# A Nanobody on a Bacterial Dehydratase, Mutant by Mutant

## The surface being covered

Let us start with the target's side of the interface. The nanobody sat on a face built mostly from strands, with one loop at its edge. It was a mixed surface: basic and acidic side chains lay close together, with small greasy patches between them. A binder here had to satisfy charges and bury some hydrophobic surface at once.

The target was 3-hydroxyacyl-[acyl-carrier-protein] dehydratase from bacteria, an enzyme of fatty acid synthesis. Everything I describe, structures and binding outcomes alike, was computed from predicted interfaces, and none of it has been measured at the bench.

Target sequence: MSDITATLPHRFPFLFVDRVTESEPGKFARGYKNVSHNEWFFSGHFPNDPIMPGLLIAEAMAQMGAFAVSTSFGGGLLVSVKDLQFKASVKPGDRLDLSFEIISERGPFLTGKGVATVDGKLVARADEMLIFRQPK

Starting nanobody: QVQLQESGGGLVQAGGSLRLSCAVSGIEVDVYTMYWYRQAPGKQRELVAIIRSLGDTKYADSAKGRFTISRDNTKNTVYLQMDNLKPEDTAVYYCNAKFVDNEYWGQGTQVTVSS

Co-folded model of the target and the binder:
């Protein structure tokens, strides 16, 4: 549970989960990413106004899904996202709290609800994230 | 600022019904896991019902079949419908919200069931 790299195949610069704090296989996983001043994306997004790109927040929510599943898989390909909304900016120094709750696991497909908060306030939500699970 | 405000408590005769409301501001009731707890005088606070982000529910044994937790996401409000009330249900009822490291409590609403 505590070894992120044992579960996720992602590595720098595309690993966006630092810790899993709670999970129940087949139901949900919760955890976080520390968003430091040293994140690679701040240099270009934006040079005078560092803000974490919204689509990278969505990626972080999807990566959390790997910790919610009842059966592990090799890699996940994001297929579609329904009702993705960004409610607030994520800035250097924030802790991005992440939740993925499973709606269904059907064959190679995983569907779940993604949520991200900072200081308990909603920054992003995706009502349905569809992920194609690759075999190990 | 996060605020949870319970209402709908009161005095009711045994066998009666009450509907508690928890009006929530500052967080979303379909993001946080929402709970109802209760505490009778001299007893420990106990879980009554849970509604999770996706809407699935869970109940304490003492509440099953009589109490129903629900929510209205448009009003950002959580409810506890309490039917067939018994004197043993007399307590202060608290709304609680939890997500990761964040937890918030309401101030509570008194429910008194007379025989």
């Amino acid at each position: 549970m505590s070894d992120i790299t044992a579960t996720l195949p992602h590595r720098f610069p595309f690993l966006f989960v630092d810790r899993v704090t709670e999970s129940e296989p087949g139901k949900f996983a919760r955890g976080y990413k520390n968003v430091s001043h040293n994140e690679w994306f701040f240099s270009g997004h934006f040079p005078n106004d560092p803000i974490m790109p919204g689509l990278l927040i969505a990626e972080a929510m999807a990566q959390m899904g790997a910790f919610a599943v009842s059966t592990s898989f090799g890699g996940g390909l994001l297929v579609s996202v329904k009702d993705l909304q960004f409610k607030a900016s994520v800035k250097p120094g924030d802790r991005l709290d992440l939740s993925f709750e499973i709606i269904s696991e059907r064959g190679p497909f995983l569907t779940g609800k993604g949520v991200a908060t900072v200081d308990g306030k909603l920054v992003a939500r995706a009502d349905e994230m569809l992920i194609f699970r690759q075999p190990k | 600022q996060v605020q949870l405000q319970e209402s709908g408590g009161g005095l009711v005769q045994a066998g009666g019904s009450l509907r508690l409301s928890c009006a929530v501001s500052g967080i979303e009731v379909d993001v946080y896991t929402m709970y109802w707890y209760r505490q009778a005088p001299g007893k420990q606070r106990e879980l009554v019902a849970i509604i999770r982000s996706l809407g699935d529910t869970k109940y304490a044994d003492s509440a099953k079949g009589r109490f129903t937790i629900s929510r209205d996401n448009t009003k950002n409000t959580v409810y506890l419908q309490m039917d067939n009330l018994k004197p043993e249900d007399t307590a202060v009822y608290y709304c609680n919200a939890k997500f990761v490291d964040n937890e918030y409590w309401g101030q509570g609403t008194q429910v008194t069931v007379s025989s």

Residue numbers simply count along each chain, so they do not follow an antibody numbering scheme.

In the starting model, all three binding loops of the nanobody took part. In the first loop, Asp30 faced the target's Lys113 and Arg125, while Val31 packed against the target's Val115. In the second, Ser53 and Leu54 sat over the target's Glu101 and Lys113. In the third, Phe99, Val100, Asp101 and Asn102 ran from the target's Arg30 and Asp97 to its Gly120. Each mutant changed one binder residue in the running best. As each is introduced, try to guess how it fared.

## The third loop's rim and the first loop's acid

The first mutant was Glu103Gln, in the third loop. Glu103 had no steady contact with the target. In our computational screen, Glu103Gln was predicted to leave binding about unchanged, so the running best stayed as it was. Gln103 made no steady contact either. The mutation removed a negative charge, but probably at a place where the target had little chance to notice.

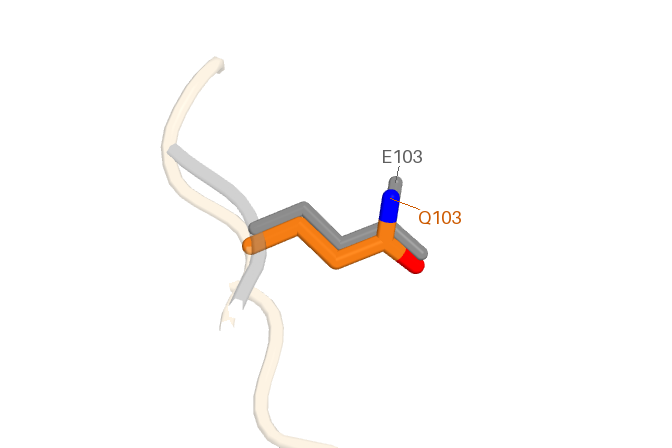
Close-up of Glu103Gln, with the old side chain in gray and the new one in orange; no target residue, which would be blue, is close enough to be drawn. In every panel, a dashed line is a polar contact in that particular model; the discussion ignores those that don't recur across predictions.

Next came Asp30Glu, in the first loop. Asp30 formed salt bridges with the target's Lys113 and Arg125, and its backbone hydrogen-bonded to Lys113. Set against the running best, Asp30Glu was predicted to underperform by a wide margin, and it was not carried forward. The model gave no trustworthy placement for the mutant, so there were no new contacts to read. Glutamate keeps the negative charge but is longer, and that extra length may have been the trouble.

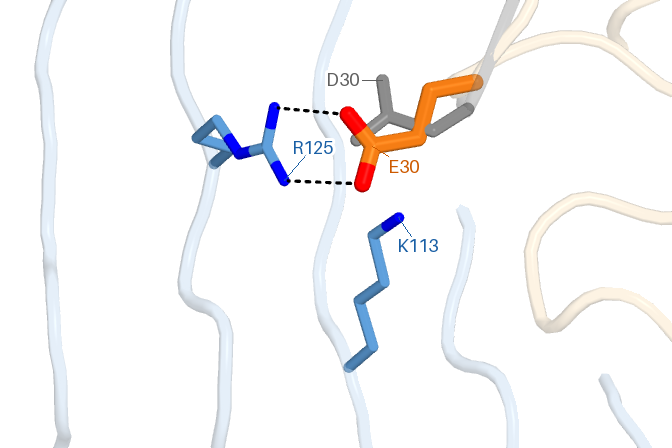
Close-up of Asp30Glu, with the target's Lys113 and Arg125.

## The second loop over Glu101, and the first loop near Gly120

The next mutation was Leu54Ile, in the second loop. Leu54 packed on the target's Glu101, Ile103 and Lys113. Under Leu54Ile, the interface was predicted to become stronger, and the mutant became the running best. Ile54 still packed on Glu101 and Lys113, gave up Ile103, and gained a backbone hydrogen bond to Glu101. Nearby, Ser53 exchanged its hydrogen bond to Glu101 for a backbone one to Lys113, Val31 reached the target's Leu122, and Phe99 reached its Asp97. Leucine and isoleucine are equally greasy and equal in size, so the gain probably came from side-chain shape.

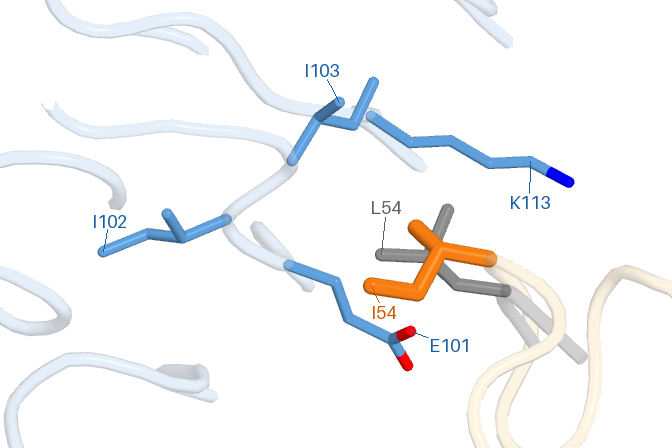
Close-up of Leu54Ile, with the target's Glu101, Ile102, Ile103 and Lys113.

Then Ile27Tyr, back in the first loop. Ile27 did no more than graze the target's Gly120. Binding-wise, the Ile27Tyr variant was predicted to be badly impaired, and the running best stood. Again the model offered no reliable pose, so the contacts cannot tell us why. One plausible reading is that the bulkier, more polar tyrosine did not fit where the isoleucine had been.

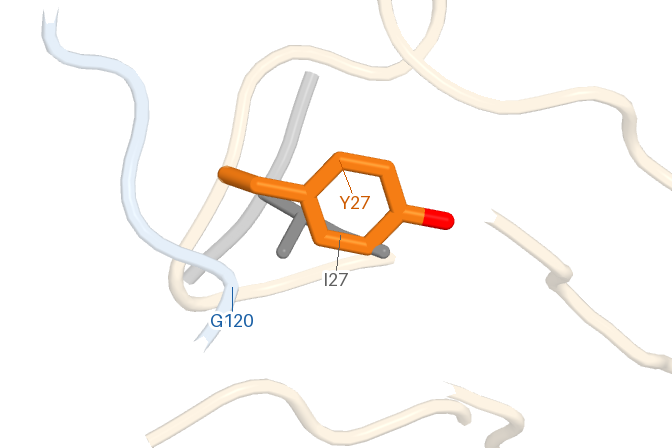
Close-up of Ile27Tyr, with the target's Gly120.

## Charge in the third loop, polarity in the second

Asp101Arg reversed a charge in the third loop. Asp101 formed a salt bridge with the target's Arg95. In simulations of the complex, the Asp101Arg variant was predicted to bind more favorably than the running best, and it took over that title. Arg101 now lay close to Arg95, a like charge, and packed on it. It also formed salt bridges with two acids of the target, Asp97 and Asp119. Those two opposite charges probably outweighed the repulsion from Arg95.

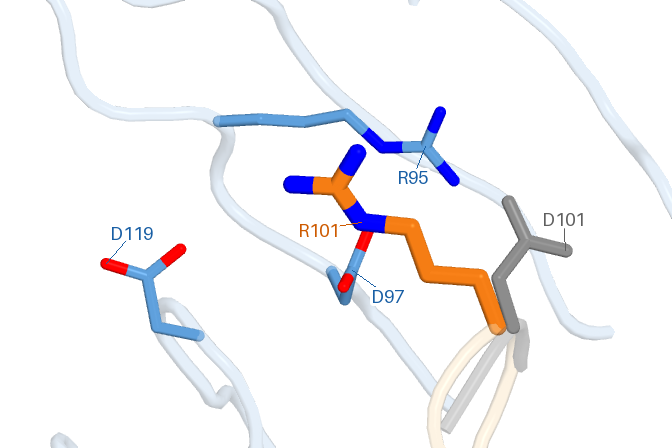
Close-up of Asp101Arg, with the target's Arg95, Asp97 and Asp119.

Ser53Asn came next, in the second loop. By this stage Ser53 made backbone hydrogen bonds to the target's Glu101 and Lys113, and its side chain hydrogen-bonded to Lys113 as well. The Ser53Asn variant showed much reduced binding in the predictions and was dropped. Asn53 packed on Glu101 and Lys113 but kept only the backbone bond to Lys113. Asp30 gained a salt bridge with Lys113, and the side chain of Arg52 hydrogen-bonded to the backbone of the target's Lys27. Against that, the neighboring Ile54 lost both its backbone bond to Glu101 and its packing there. Asparagine is larger than serine, and the added bulk may have pushed the loop out of its favored arrangement.

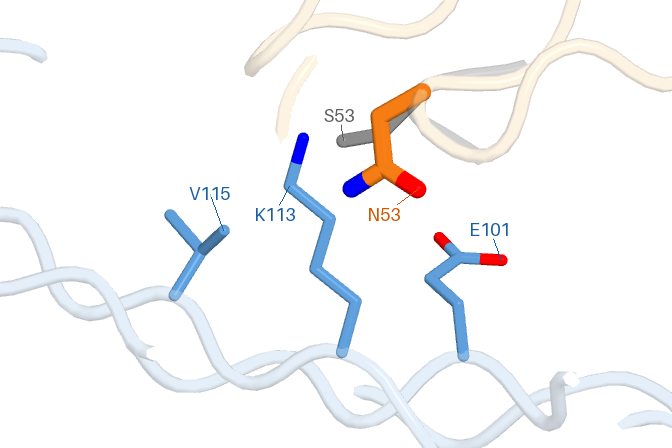
Close-up of Ser53Asn, with the target's Glu101, Lys113 and Val115.

## The first loop, from its edge to its acid

Gly26Leu sat at the near edge of the first loop, where the backbone of Gly26 hydrogen-bonded to the target's Lys121. In our computational screen, Gly26Leu was predicted to leave binding about where it was, and the running best did not change. Leu26 had no steady contact with the target. The bond to Lys121 disappeared at no visible cost, which suggests it had contributed little.

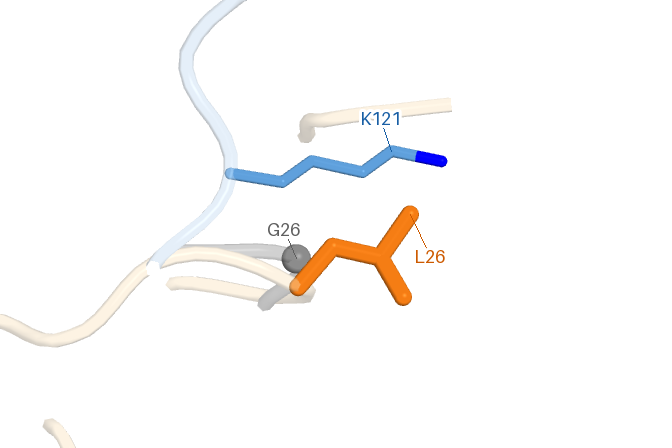
Close-up of Gly26Leu, with the target's Lys121.

The next mutant, Asp30Trp, returned to the acid of the first loop. Asp30 then held a salt bridge with the target's Arg125 and a backbone hydrogen bond to Lys113. Measured against the running best, Asp30Trp was predicted to fall far short, and it was set aside. No dependable pose came out of the model. Tryptophan is much larger than aspartate and carries no charge to offer Arg125, so either difference could have hurt.

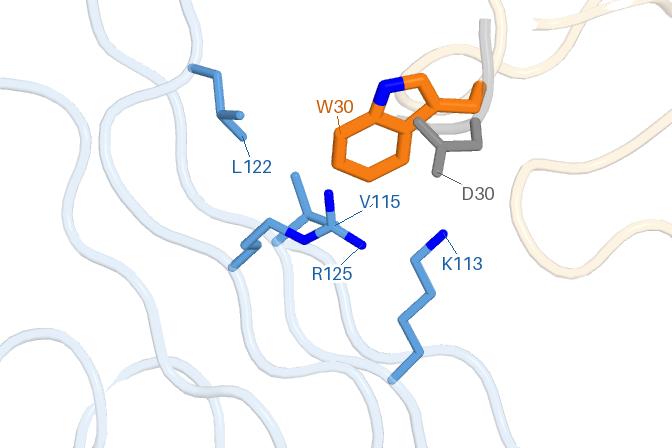
Close-up of Asp30Trp, with the target's Lys113, Val115, Leu122 and Arg125.

## The third loop, from Gly120 to Val115

Asn102Lys changed a residue whose side chain hydrogen-bonded to the backbone of the target's Gly120 and packed against it. Under Asn102Lys, the interface was predicted to become much weaker, so the running best was kept. Lys102 packed on Gly120 and on its neighbor Asp119, but the hydrogen bond was gone. Losing that polar contact is a likely reason, and a positive charge beside Asp119 evidently did not make up for it.

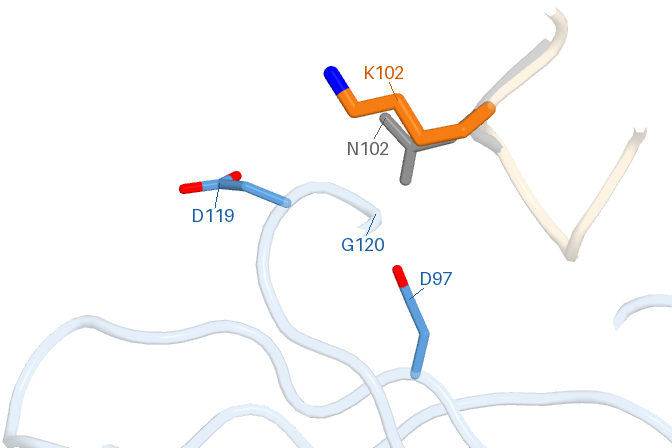
Close-up of Asn102Lys, with the target's Asp97, Asp119 and Gly120.

Phe99Arg followed. Phe99 packed on four target residues: Asp97, Ser99, Val115 and Thr117. Binding-wise, the Phe99Arg variant was predicted to be severely impaired, and it went no further. The model could not settle on a pose. A charged arginine probably made a poor replacement for an aromatic ring that had been packed partly against a valine.

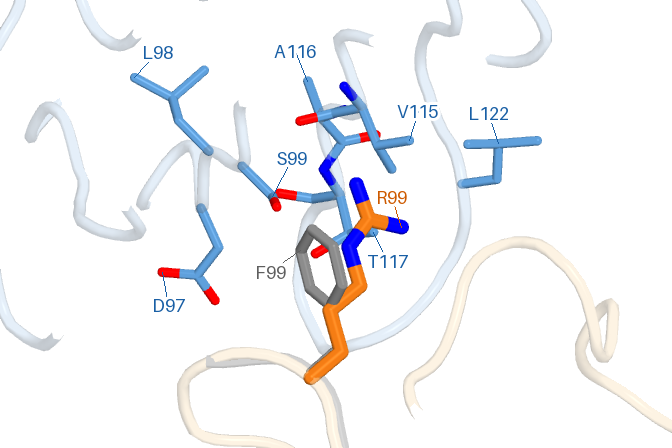
Close-up of Phe99Arg, laid onto the earlier design's pose, with the target's Asp97, Leu98, Ser99, Val115, Ala116, Thr117 and Leu122.

Phe99Leu tried a different side chain at the same position, in place of the same four packing contacts. In the simulated complex, the Phe99Leu variant was predicted to bind more favorably than the running best, and it was carried forward. Leu99 packed on the target's Arg30 and on none of the four earlier partners. The contacts do not explain this result: the list grew shorter while the prediction improved.

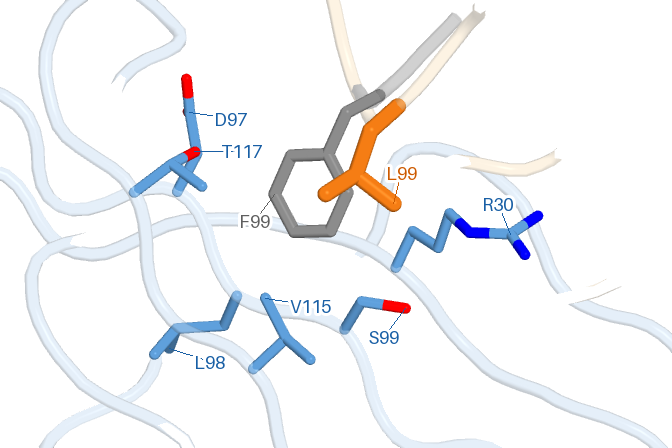
Close-up of Phe99Leu, with the target's Arg30, Asp97, Leu98, Ser99, Val115 and Thr117.

## Edges and neighbors across the three loops

Gly26Asn revisited the edge of the first loop, where Gly26 now only skimmed the target's Lys121. The Gly26Asn variant showed essentially unchanged predicted binding, and the running best stayed put. Asn26 made no steady contact. A polar side chain, like the greasy leucine before it, seemed to find nothing to hold here.

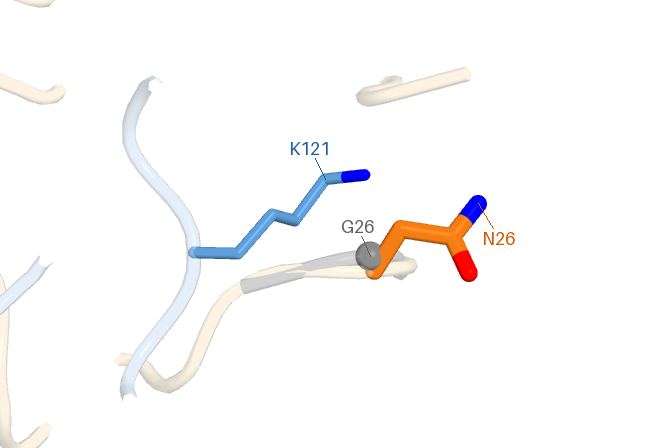
Close-up of Gly26Asn, with the target's Lys121.

Ile54Leu put leucine back into the second loop, now in the company of Arg101 and Leu99. Ile54 packed on the target's Glu101 and Lys113 and made a backbone hydrogen bond to Glu101. In our computational screen, Ile54Leu was predicted to weaken binding, and isoleucine was retained. Leu54 kept all of those contacts and added packing on Ile103. Its neighbor Ser53, however, lost its backbone hydrogen bonds to Glu101 and Lys113 and its packing on Lys113. With two side chains of equal size, shape is again the likely difference, felt here through the neighbor.

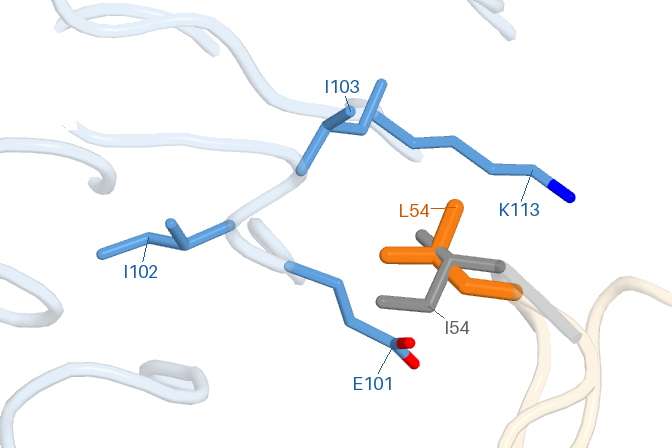
Close-up of Ile54Leu, with the target's Glu101, Ile102, Ile103 and Lys113.

Glu103Asn went back to the rim of the third loop, where Glu103 still had no steady contact. Alongside the running best, Glu103Asn was predicted to be roughly its match, so nothing was replaced. Asn103 did not touch the target steadily either, which probably accounts for the small effect.

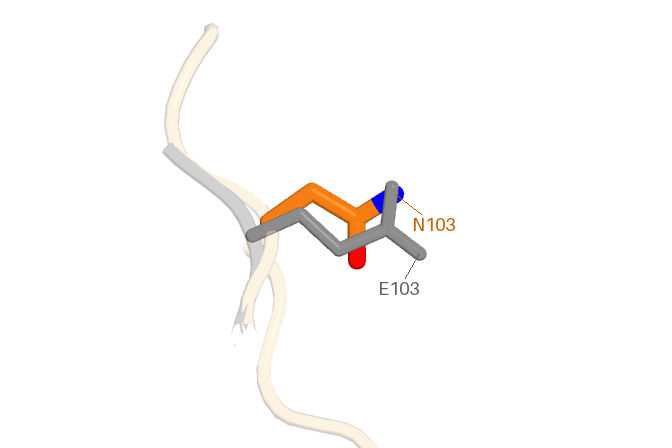
Close-up of Glu103Asn; no target residue is close enough to be drawn.

Arg52Asn altered the second loop. Arg52 packed on the target's Glu101 but lay close to the like charge of Lys27. Under Arg52Asn, the interface was predicted to become neither appreciably stronger nor weaker, and Arg52 remained. The side chain of Asn52 hydrogen-bonded to Glu101, and Asp30 gained a salt bridge with Lys113. In exchange, Ser53 and Ile54 each lost a backbone bond to Glu101, and Ser53 lost its side-chain bond to Lys113. Gains and losses may simply have balanced.

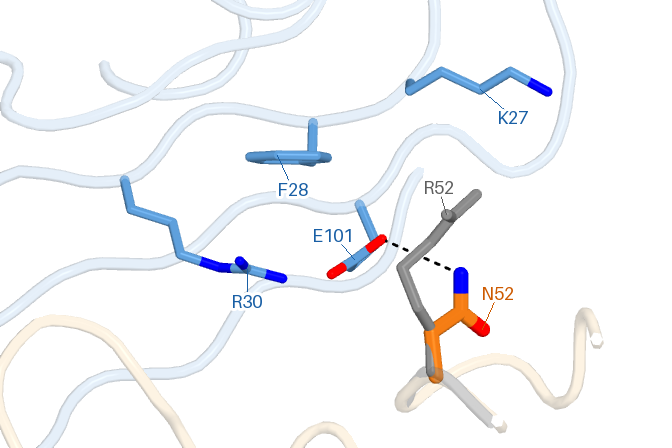
Close-up of Arg52Asn, with the target's Lys27, Phe28, Arg30 and Glu101.

Val31Pro changed the first loop beside Asp30. Val31 packed on the target's Val115 and Leu122. Binding-wise, the Val31Pro variant was predicted to be heavily impaired, and valine was kept. Pro31 packed on the same two residues, and new salt bridges appeared from Glu28 to the target's Lys87 and from Asp30 to Lys113. Arg52 also reached the backbone of Lys27. Yet Glu28 lost its packing on Leu122, and Asp30 and Ser53 both lost backbone hydrogen bonds to Lys113. Proline's rigid ring may have disturbed the loop around it.

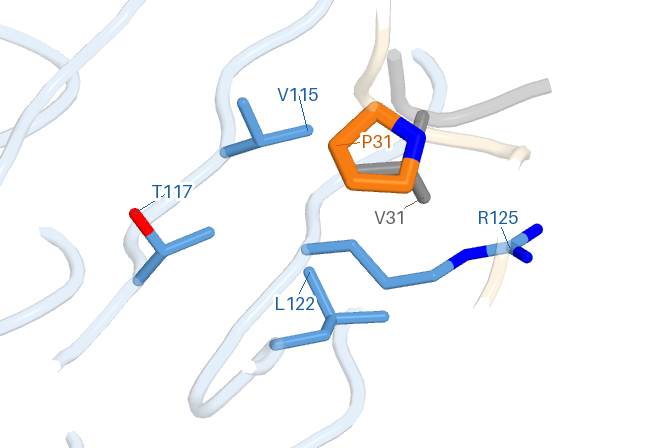
Close-up of Val31Pro, with the target's Val115, Thr117, Leu122 and Arg125.

## The design that came through

The overall best design was the starting nanobody with Leu54Ile, Asp101Arg and Phe99Leu. It was predicted to bind far better than the start, though confidence in its modelled interface was only moderate.

Final nanobody: QVQLQESGGGLVQAGGSLRLSCAVSGIEVDVYTMYWYRQAPGKQRELVAIIRSIGDTKYADSAKGRFTISRDNTKNTVYLQMDNLKPEDTAVYYCNAKLVRNEYWGQGTQVTVSS

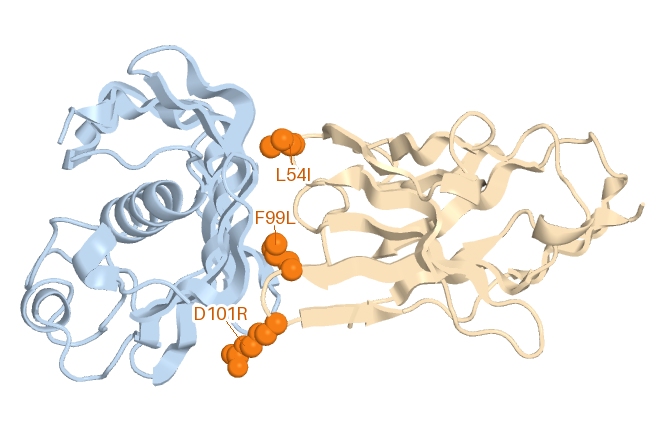
The whole final complex, with the target in pale blue, the binder in pale orange, and the side chains that differ from the start, at positions 54, 99 and 101, as orange spheres.

## What this target wants from a binder

In the first loop, the predictions favored a short acid at position 30, facing the target's Lys113 and Arg125; the longer acid and the large aromatic both fared far worse. They also favored valine at 31 over rigid proline, and isoleucine at 27 over tyrosine. Position 26 tolerated what was tried.

In the second loop, they favored small, polar serine at 53 and isoleucine at 54, over the target's Glu101 and Lys113. The preference for isoleucine over leucine held in both directions. Position 52 accepted arginine or asparagine about equally.

In the third loop, they favored arginine at 101, within reach of the target's Asp97 and Asp119, and asparagine at 102, bonded to the backbone of Gly120. At 99 they favored an uncharged, greasy side chain, leucine ahead of phenylalanine, for reasons the contacts leave open. Position 103 mattered little.

What to avoid, on these predictions, is extra bulk at 30 or 53, proline at 31, and a positive charge at 99 or 102. Arginine did well at 101, so the lesson is not to add positive charge everywhere, but to place it where the target's acids can meet it.